The starting design is a 93-residue helical minibinder directed at a DUF1815 family protein from Cyanophyceae.

Target sequence: MFKRLAEEHRELVKDLVMDLQALAIALENQGYLASCYTCGGQLNSASFMVGLGETHLIRFLVSDYGITWTEMRDDRELMKLEGAEAISQLQEF

Starting binder sequence: SPSGLSPRERVRAVLRENPPFRITLSRIRERHERYRGEYSVEEVARILERALEARGDEELLRELRRRVRRVREGGYDVFQAFFIFSDIILRLQ

Co-folded model of the target and the binder:
């Protein structure tokens, strides 16, 4: 039972990572400072970042430890959301 | 800016006007709702623990217990817990 769910989950995460990579490219093409780094060539993790100003950015982290949305300014966390809240933030952003 | 949109608003537009990304987010949310309706963190953890005990895999059992502690301490929901447990689930084949 759980094996099939875990496999479907992994494929969904892979799709998300690929989408984040494409979004970083799209944002760069529009002149924004954006990137999507993947760890070790795996498609199961990503650190997506986009700048909103000189010291202001959003980071969306996907890893084996979950999904995190972080907003930063001057290297200080303004907000951090995890799991379902991070997904909701990204959808409603 | 000529459009009157802030950098935040412009980034928002790029994210919102990306159909593959929106579809992926929708699938993730649907999966999250399904998990919440069918499983609890305690249920999943108990099933995995019993399976590892039956196999006599003490090393993986210790790792599972460490991850269960992290899930409990973090107050994570079952959706996030599946991220944390997924590779253990796949190794139980």
């Amino acid at each position: 039972m759980f094996k099939r769910l875990a496999e479907e989950h992994r494929e969904l995460v892979k799709d998300l990572v690929m989408d984040l990579q494409a979004l970083a490219i799209a944002l760069e093409n529009q002149g924004y400072l954006a990137s999507c780094y993947t760890c070790g060539g795996q498609l199961n993790s990503a650190s997506f970042m986009v700048g909103l100003g000189e010291t202001h950015l959003i980071r969306f982290l996907v890893s084996d430890y979950g999904i995190t949305w972080t907003e930063m300014r001057d290297d200080r966390e303004l907000m951090k959301l995890e799991g379902a809240e991070a997904i909701s933030q990204l959808q409603e952003f | 800016s000529p459009s009157g949109l802030s950098p935040r608003e412009r980034v928002r537009a790029v994210l919102r006007e990306n159909p593959p990304f929106r579809i992926t987010l929708s699938r993730i949310r649907e999966r999250h709702e399904r998990y919440r309706g069918e499983y609890s963190v305690e249920e999943v953890a108990r099933i995995l623990e019993r399976a590892l005990e039956a196999r006599g895999d003490e090393e993986l059992l210790r790792e599972l217990r460490r991850r269960v502690r992290r899930v409990r301490e973090g107050g994570y929901d079952v959706f996030q817990a599946f991220f944390i447990f997924s590779d253990i689930i796949l190794r139980l084949q």

The binder rests on the target through three of its helices. Helix 1 covers a hydrophobic patch formed by target Leu27, Val50, Leu52 and Phe93. Helix 2 runs along target Leu12, Leu16 and Leu20 and also reaches target Ile87 and Leu90. Helix 5 lies between the target's first helix and its Asp64 to Ile67 segment. All structures and effects described here come from computation, not from laboratory measurement. Each mutant is compared with the template, the best design up to that point, which at first is the starting design.

The Tyr35→Trp mutant, altered in binder helix 2, is predicted to bind about as well as the template. The tyrosine only grazes target Leu5 and His9, whereas the larger indole settles against target His9 and Leu12. The added contact brings no evident benefit, and the change is not kept.

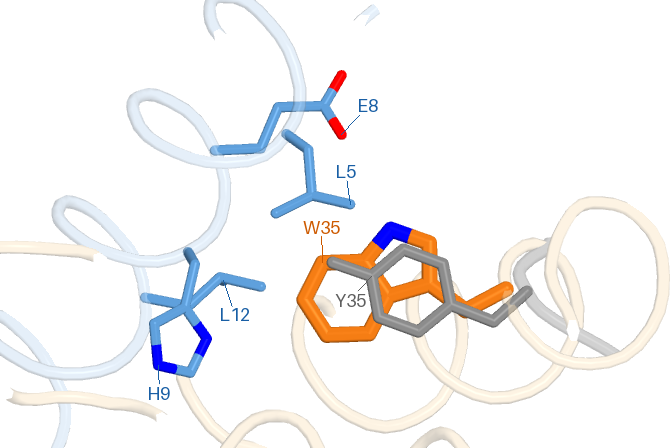
Tyr35→Trp near target Leu5, Glu8, His9 and Leu12, with the old side chain gray, the new one orange and target residues blue. Here and below, any dashes link polar atoms that lie close in one sampled model; a bond that most other predictions lack is treated as absent in the text.

Gln93→Thr, at the binder's C-terminus, leaves the modelled interaction essentially unchanged. Both side chains lie against target Lys3, so a shorter polar residue seems to serve equally well. The template keeps its glutamine.

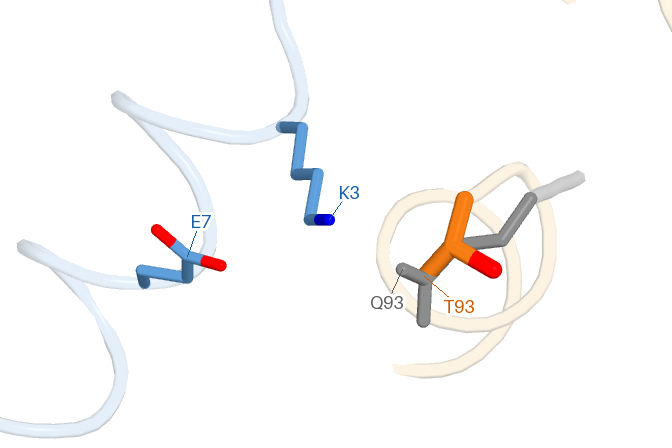
Gln93→Thr beside target Lys3 and Glu7.

With Leu90→Ile in binder helix 5, predicted binding holds steady. Isoleucine meets target Ala6, Glu7 and Arg10 just as leucine does, suggesting that this site is indifferent to where the side chain branches. Leucine stays.

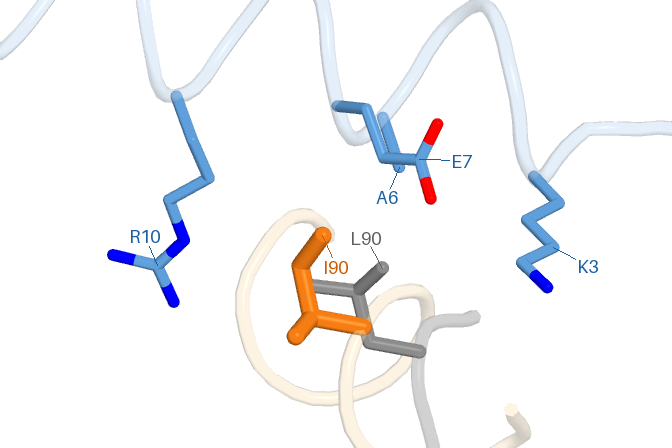
Leu90→Ile with target Lys3, Ala6, Glu7 and Arg10.

Pro20→Arg, at the start of binder helix 2, has no appreciable effect on predicted binding. Proline hardly reaches target Asp19, while arginine forms a salt bridge with it. However, the neighboring binder Phe21 loses contact with target Leu16, which may offset the gain. The change is set aside.

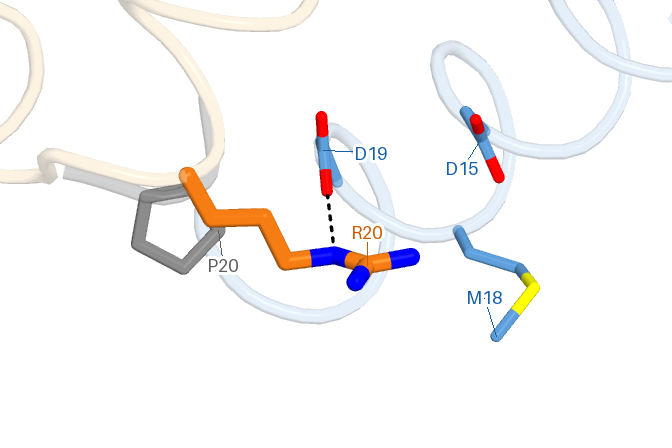
Pro20→Arg near target Asp15, Met18 and Asp19.

Leu15→His, in binder helix 1, makes the modelled interaction much weaker. Leucine packs against target Phe93, whereas histidine contacts target Gln91 and hydrogen-bonds to the backbone of target Leu90. Binder Val11 also loses its hold on target Val50 and Leu52. A polar ring probably unsettles this hydrophobic cluster by more than one hydrogen bond can repay, and the template is retained.

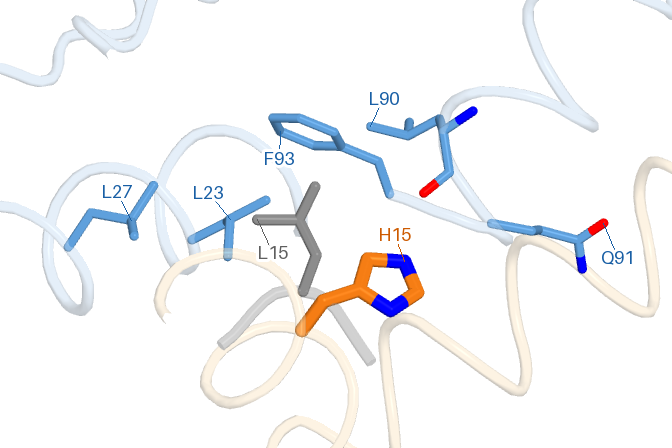
Leu15→His among target Leu23, Leu27, Leu90, Gln91 and Phe93.

For Ile47→Leu, in binder helix 3, the computed interaction is about the same as the template's. Either isomer offers an aliphatic surface to the ring of target Phe2. Isoleucine remains.

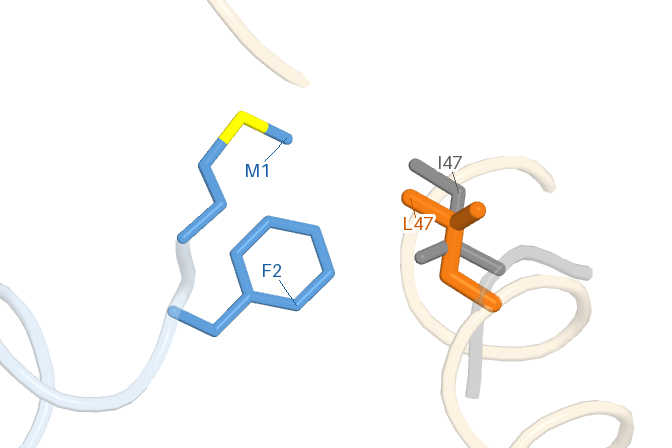
Ile47→Leu next to target Met1 and Phe2.

Tyr76→Ile, in the loop before binder helix 5, is predicted to diminish binding. Tyrosine hydrogen-bonds to target Glu82, but isoleucine is shorter, lacks a hydroxyl and finds no lasting partner. Losing that bond is a plausible cause, although binder Arg16 also gives up its hydrogen bonds at the target's C-terminus. The change is dropped.

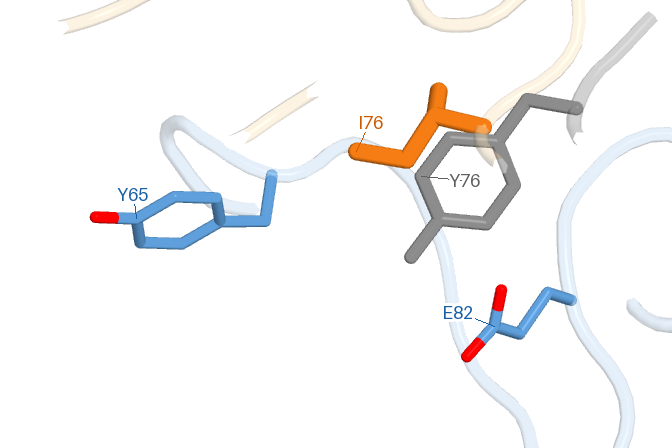
Tyr76→Ile with target Tyr65 and Glu82.

Tyr35→Glu, in binder helix 2, is predicted to boost binding. Like tyrosine, glutamate merely brushes target Leu5 and His9. Binder Arg31 gains contact with target Leu12, but it does so in the Trp35 mutant too, without benefit, so the contacts do not explain the result. This mutant becomes the template.

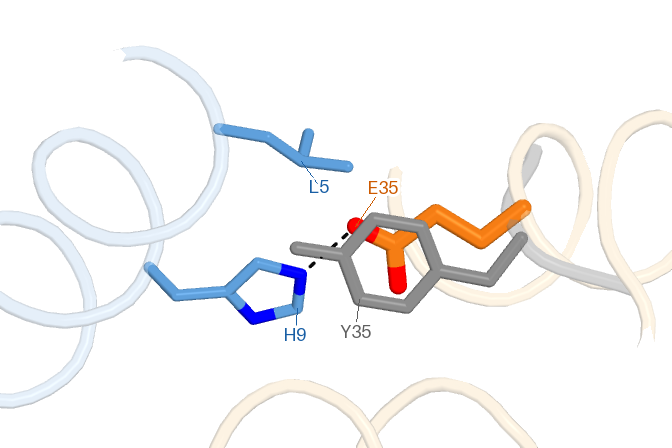
Tyr35→Glu near target Leu5 and His9.

When Phe79→Leu is introduced into binder helix 5, the modelled interaction gets stronger. In the template, phenylalanine leans on target His9. Leucine instead nestles among target Ile67, Gly83, Ala84 and Ile87, while binder Arg31 gains a hydrogen bond to target His9. The smaller, branched side chain probably fits this nonpolar recess better and leaves the histidine free for a polar partner. The template now carries Tyr35→Glu/Phe79→Leu.

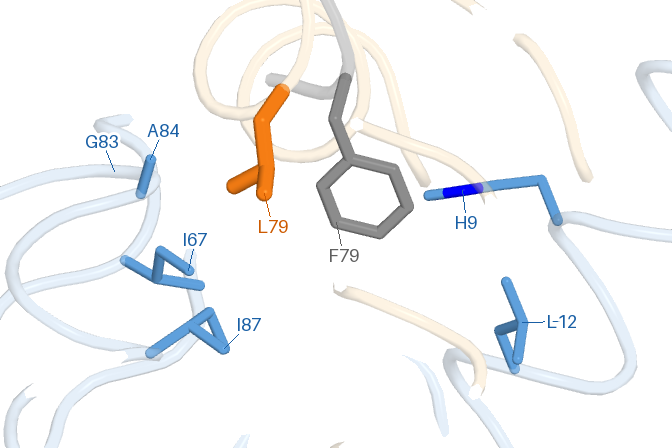
Phe79→Leu with target His9, Leu12, Ile67, Gly83, Ala84 and Ile87.

Ile28→Tyr, in binder helix 2, sharply diminishes predicted binding. Isoleucine sits among target Leu12, Leu16 and Ile87. Tyrosine extends to target His9 and Ile67 but abandons target Leu16, and binder Val11 and Arg16 lose contacts farther away. The long, hydroxyl-tipped ring is likely too bulky for this site and may shift the binder, so isoleucine is kept.

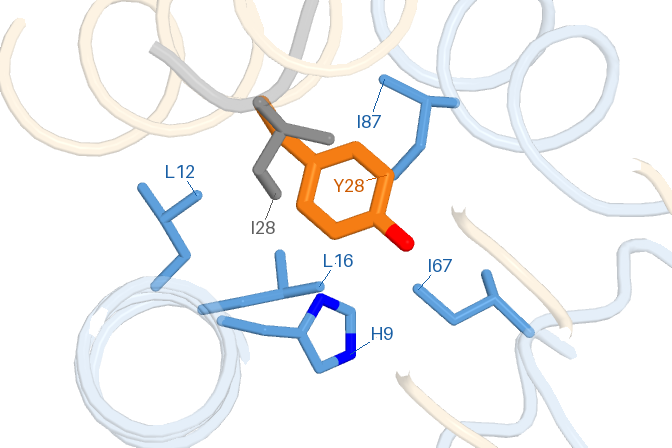
Ile28→Tyr among target His9, Leu12, Leu16, Ile67 and Ile87.

The Asp87→Arg mutant, altered in binder helix 5, is level with the template in predicted binding. Aspartate scarcely contacts target Asn44, while arginine makes a salt bridge with target Asp64. Such pairs often add little at a protein surface, where water competes for both charges, and that may be the case here. The change is not adopted.

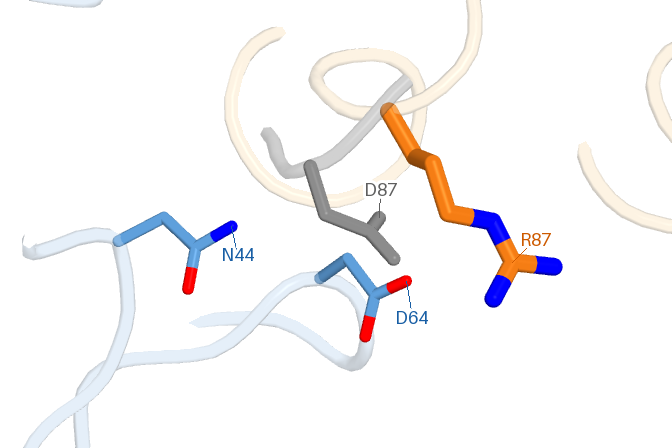
Asp87→Arg near target Asn44 and Asp64.

With Arg34→Asp in binder helix 2, the modelled interaction becomes far weaker. Arginine forms a salt bridge with target Glu8, despite lying near the positive target Arg4, whereas aspartate holds no stable contact. The reversal removes the bridge and adds negative charge where binder Glu35 already lies near target Glu8, which may explain the loss. Distant contacts of binder Arg16 and Arg22 also disappear, and the template stands.

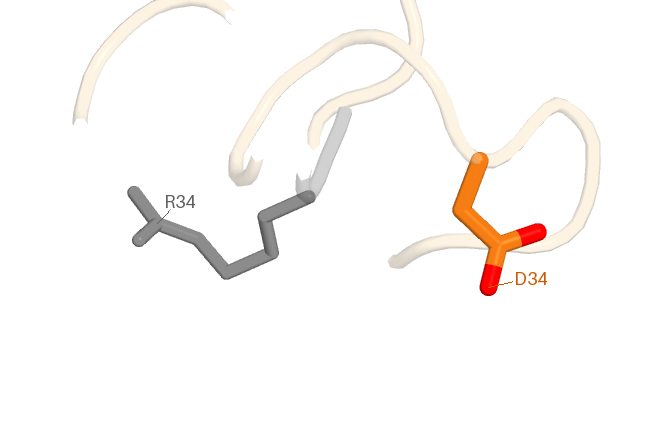
Arg34→Asp, with the old binder superimposed on the new pose and no target residue near enough to be drawn.

Predicted binding falls with Ile84→Gln in binder helix 5. Isoleucine rests on target Asp64 and Tyr65. Glutamine still touches target Tyr65 and hydrogen-bonds to its backbone, but leaves target Asp64, and the salt bridge from binder Arg34 to target Glu8 is lost as well. Nonpolar cover seems to suit this loop better than an amide does, so the change is discarded.

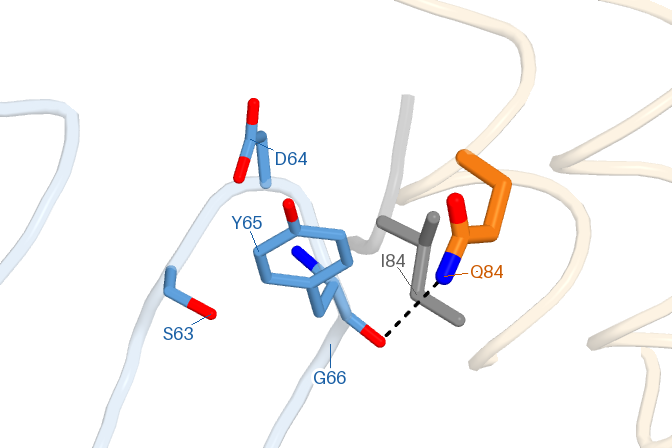
Ile84→Gln alongside target Ser63, Asp64, Tyr65 and Gly66.

Leu25→Ala, in binder helix 2, weakens the modelled interaction. Leucine spans target Leu90 and Gln91, but alanine's methyl group reaches only the glutamine. New polar contacts from binder Ser26 and Arg29 apparently cannot make up for the missing hydrophobic packing. The template keeps leucine.

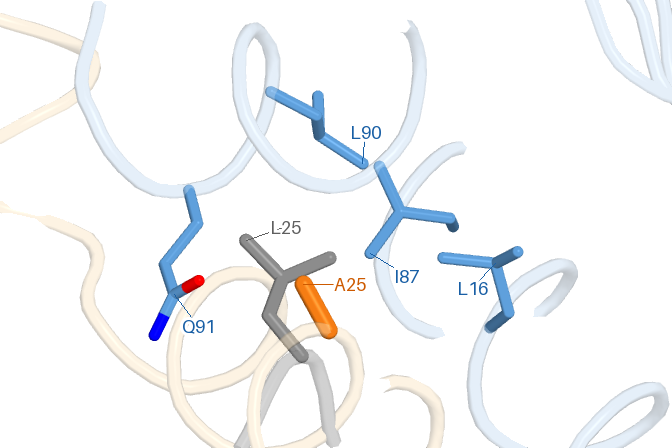
Leu25→Ala with target Leu16, Ile87, Leu90 and Gln91.

Leu90→Val, in binder helix 5, makes little difference to predicted binding. In the current template leucine touches target Arg10 and Asn44, and valine retains only the arginine contact. Together with the isoleucine mutant, this suggests that the exact size and shape of the aliphatic group matter little here. The template is unchanged.

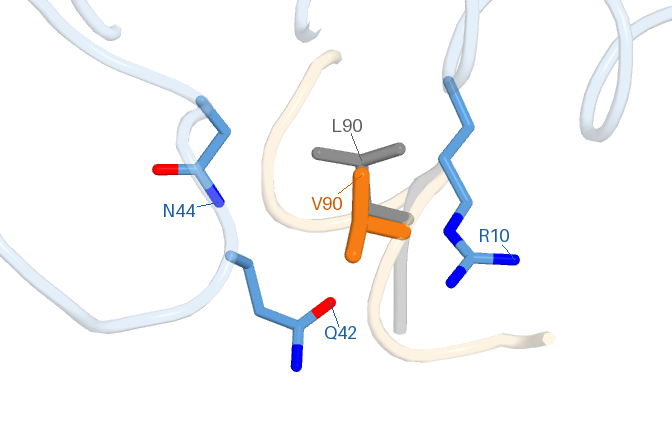
Leu90→Val near target Arg10, Gln42 and Asn44.

The Ile89→Thr change in binder helix 5 is predicted to diminish binding. Isoleucine lies against target Ala6 and His9, while threonine contacts target Phe2 and Ala6. Binder Ser86 also loses its hydrogen bond to target His9, as binder Gln93 does to target Arg10. The smaller, more polar side chain probably seats this end of the helix less well, and it is not kept.

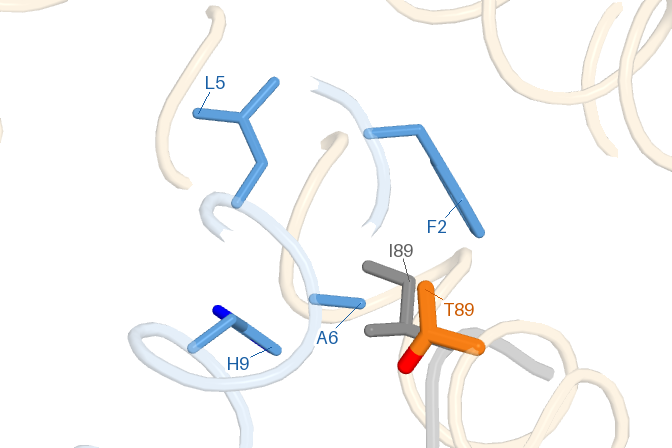
Ile89→Thr with target Phe2, Leu5, Ala6 and His9.

The best design overall is therefore Tyr35→Glu/Phe79→Leu, which is predicted to bind more strongly than the starting design and has a confidently modelled interface.

Final binder sequence: SPSGLSPRERVRAVLRENPPFRITLSRIRERHERERGEYSVEEVARILERALEARGDEELLRELRRRVRRVREGGYDVLQAFFIFSDIILRLQ

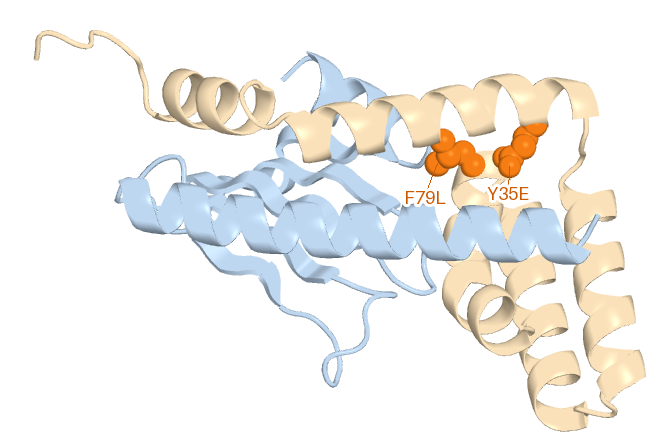
The final complex, with the target pale blue, the binder pale orange and the side chains that differ from the start shown as orange spheres.

Against this target, the predictions favor well-fitted aliphatic side chains across the interface. These are binder Leu15 against target Leu23 and Phe93, Leu25 against target Leu90, Ile28 among target Leu12, Leu16 and Ile87, and Leu79 between target Ile67 and Ile87. Binder Ile84 on target Tyr65 and Ile89 on target Ala6 and His9 follow the same pattern. Binder Val11, Phe21 and Phe83 also make extensive nonpolar contacts, although they are not varied here.

Among polar residues, the predictions favor binder Arg34 paired with target Glu8 and binder Tyr76 hydrogen-bonded to target Glu82. Glutamate is preferred to tyrosine at binder position 35, for reasons that remain unclear. Binder positions 47, 90 and 93 tolerate conservative changes, and extra salt bridges from positions 20 and 87 bring no predicted gain. The changes to avoid in the binder are polar residues at 15, 84 or 89, a bulky aromatic ring at 28, truncation at 25, loss of the hydrogen-bonding side chain at 76 and charge reversal at 34.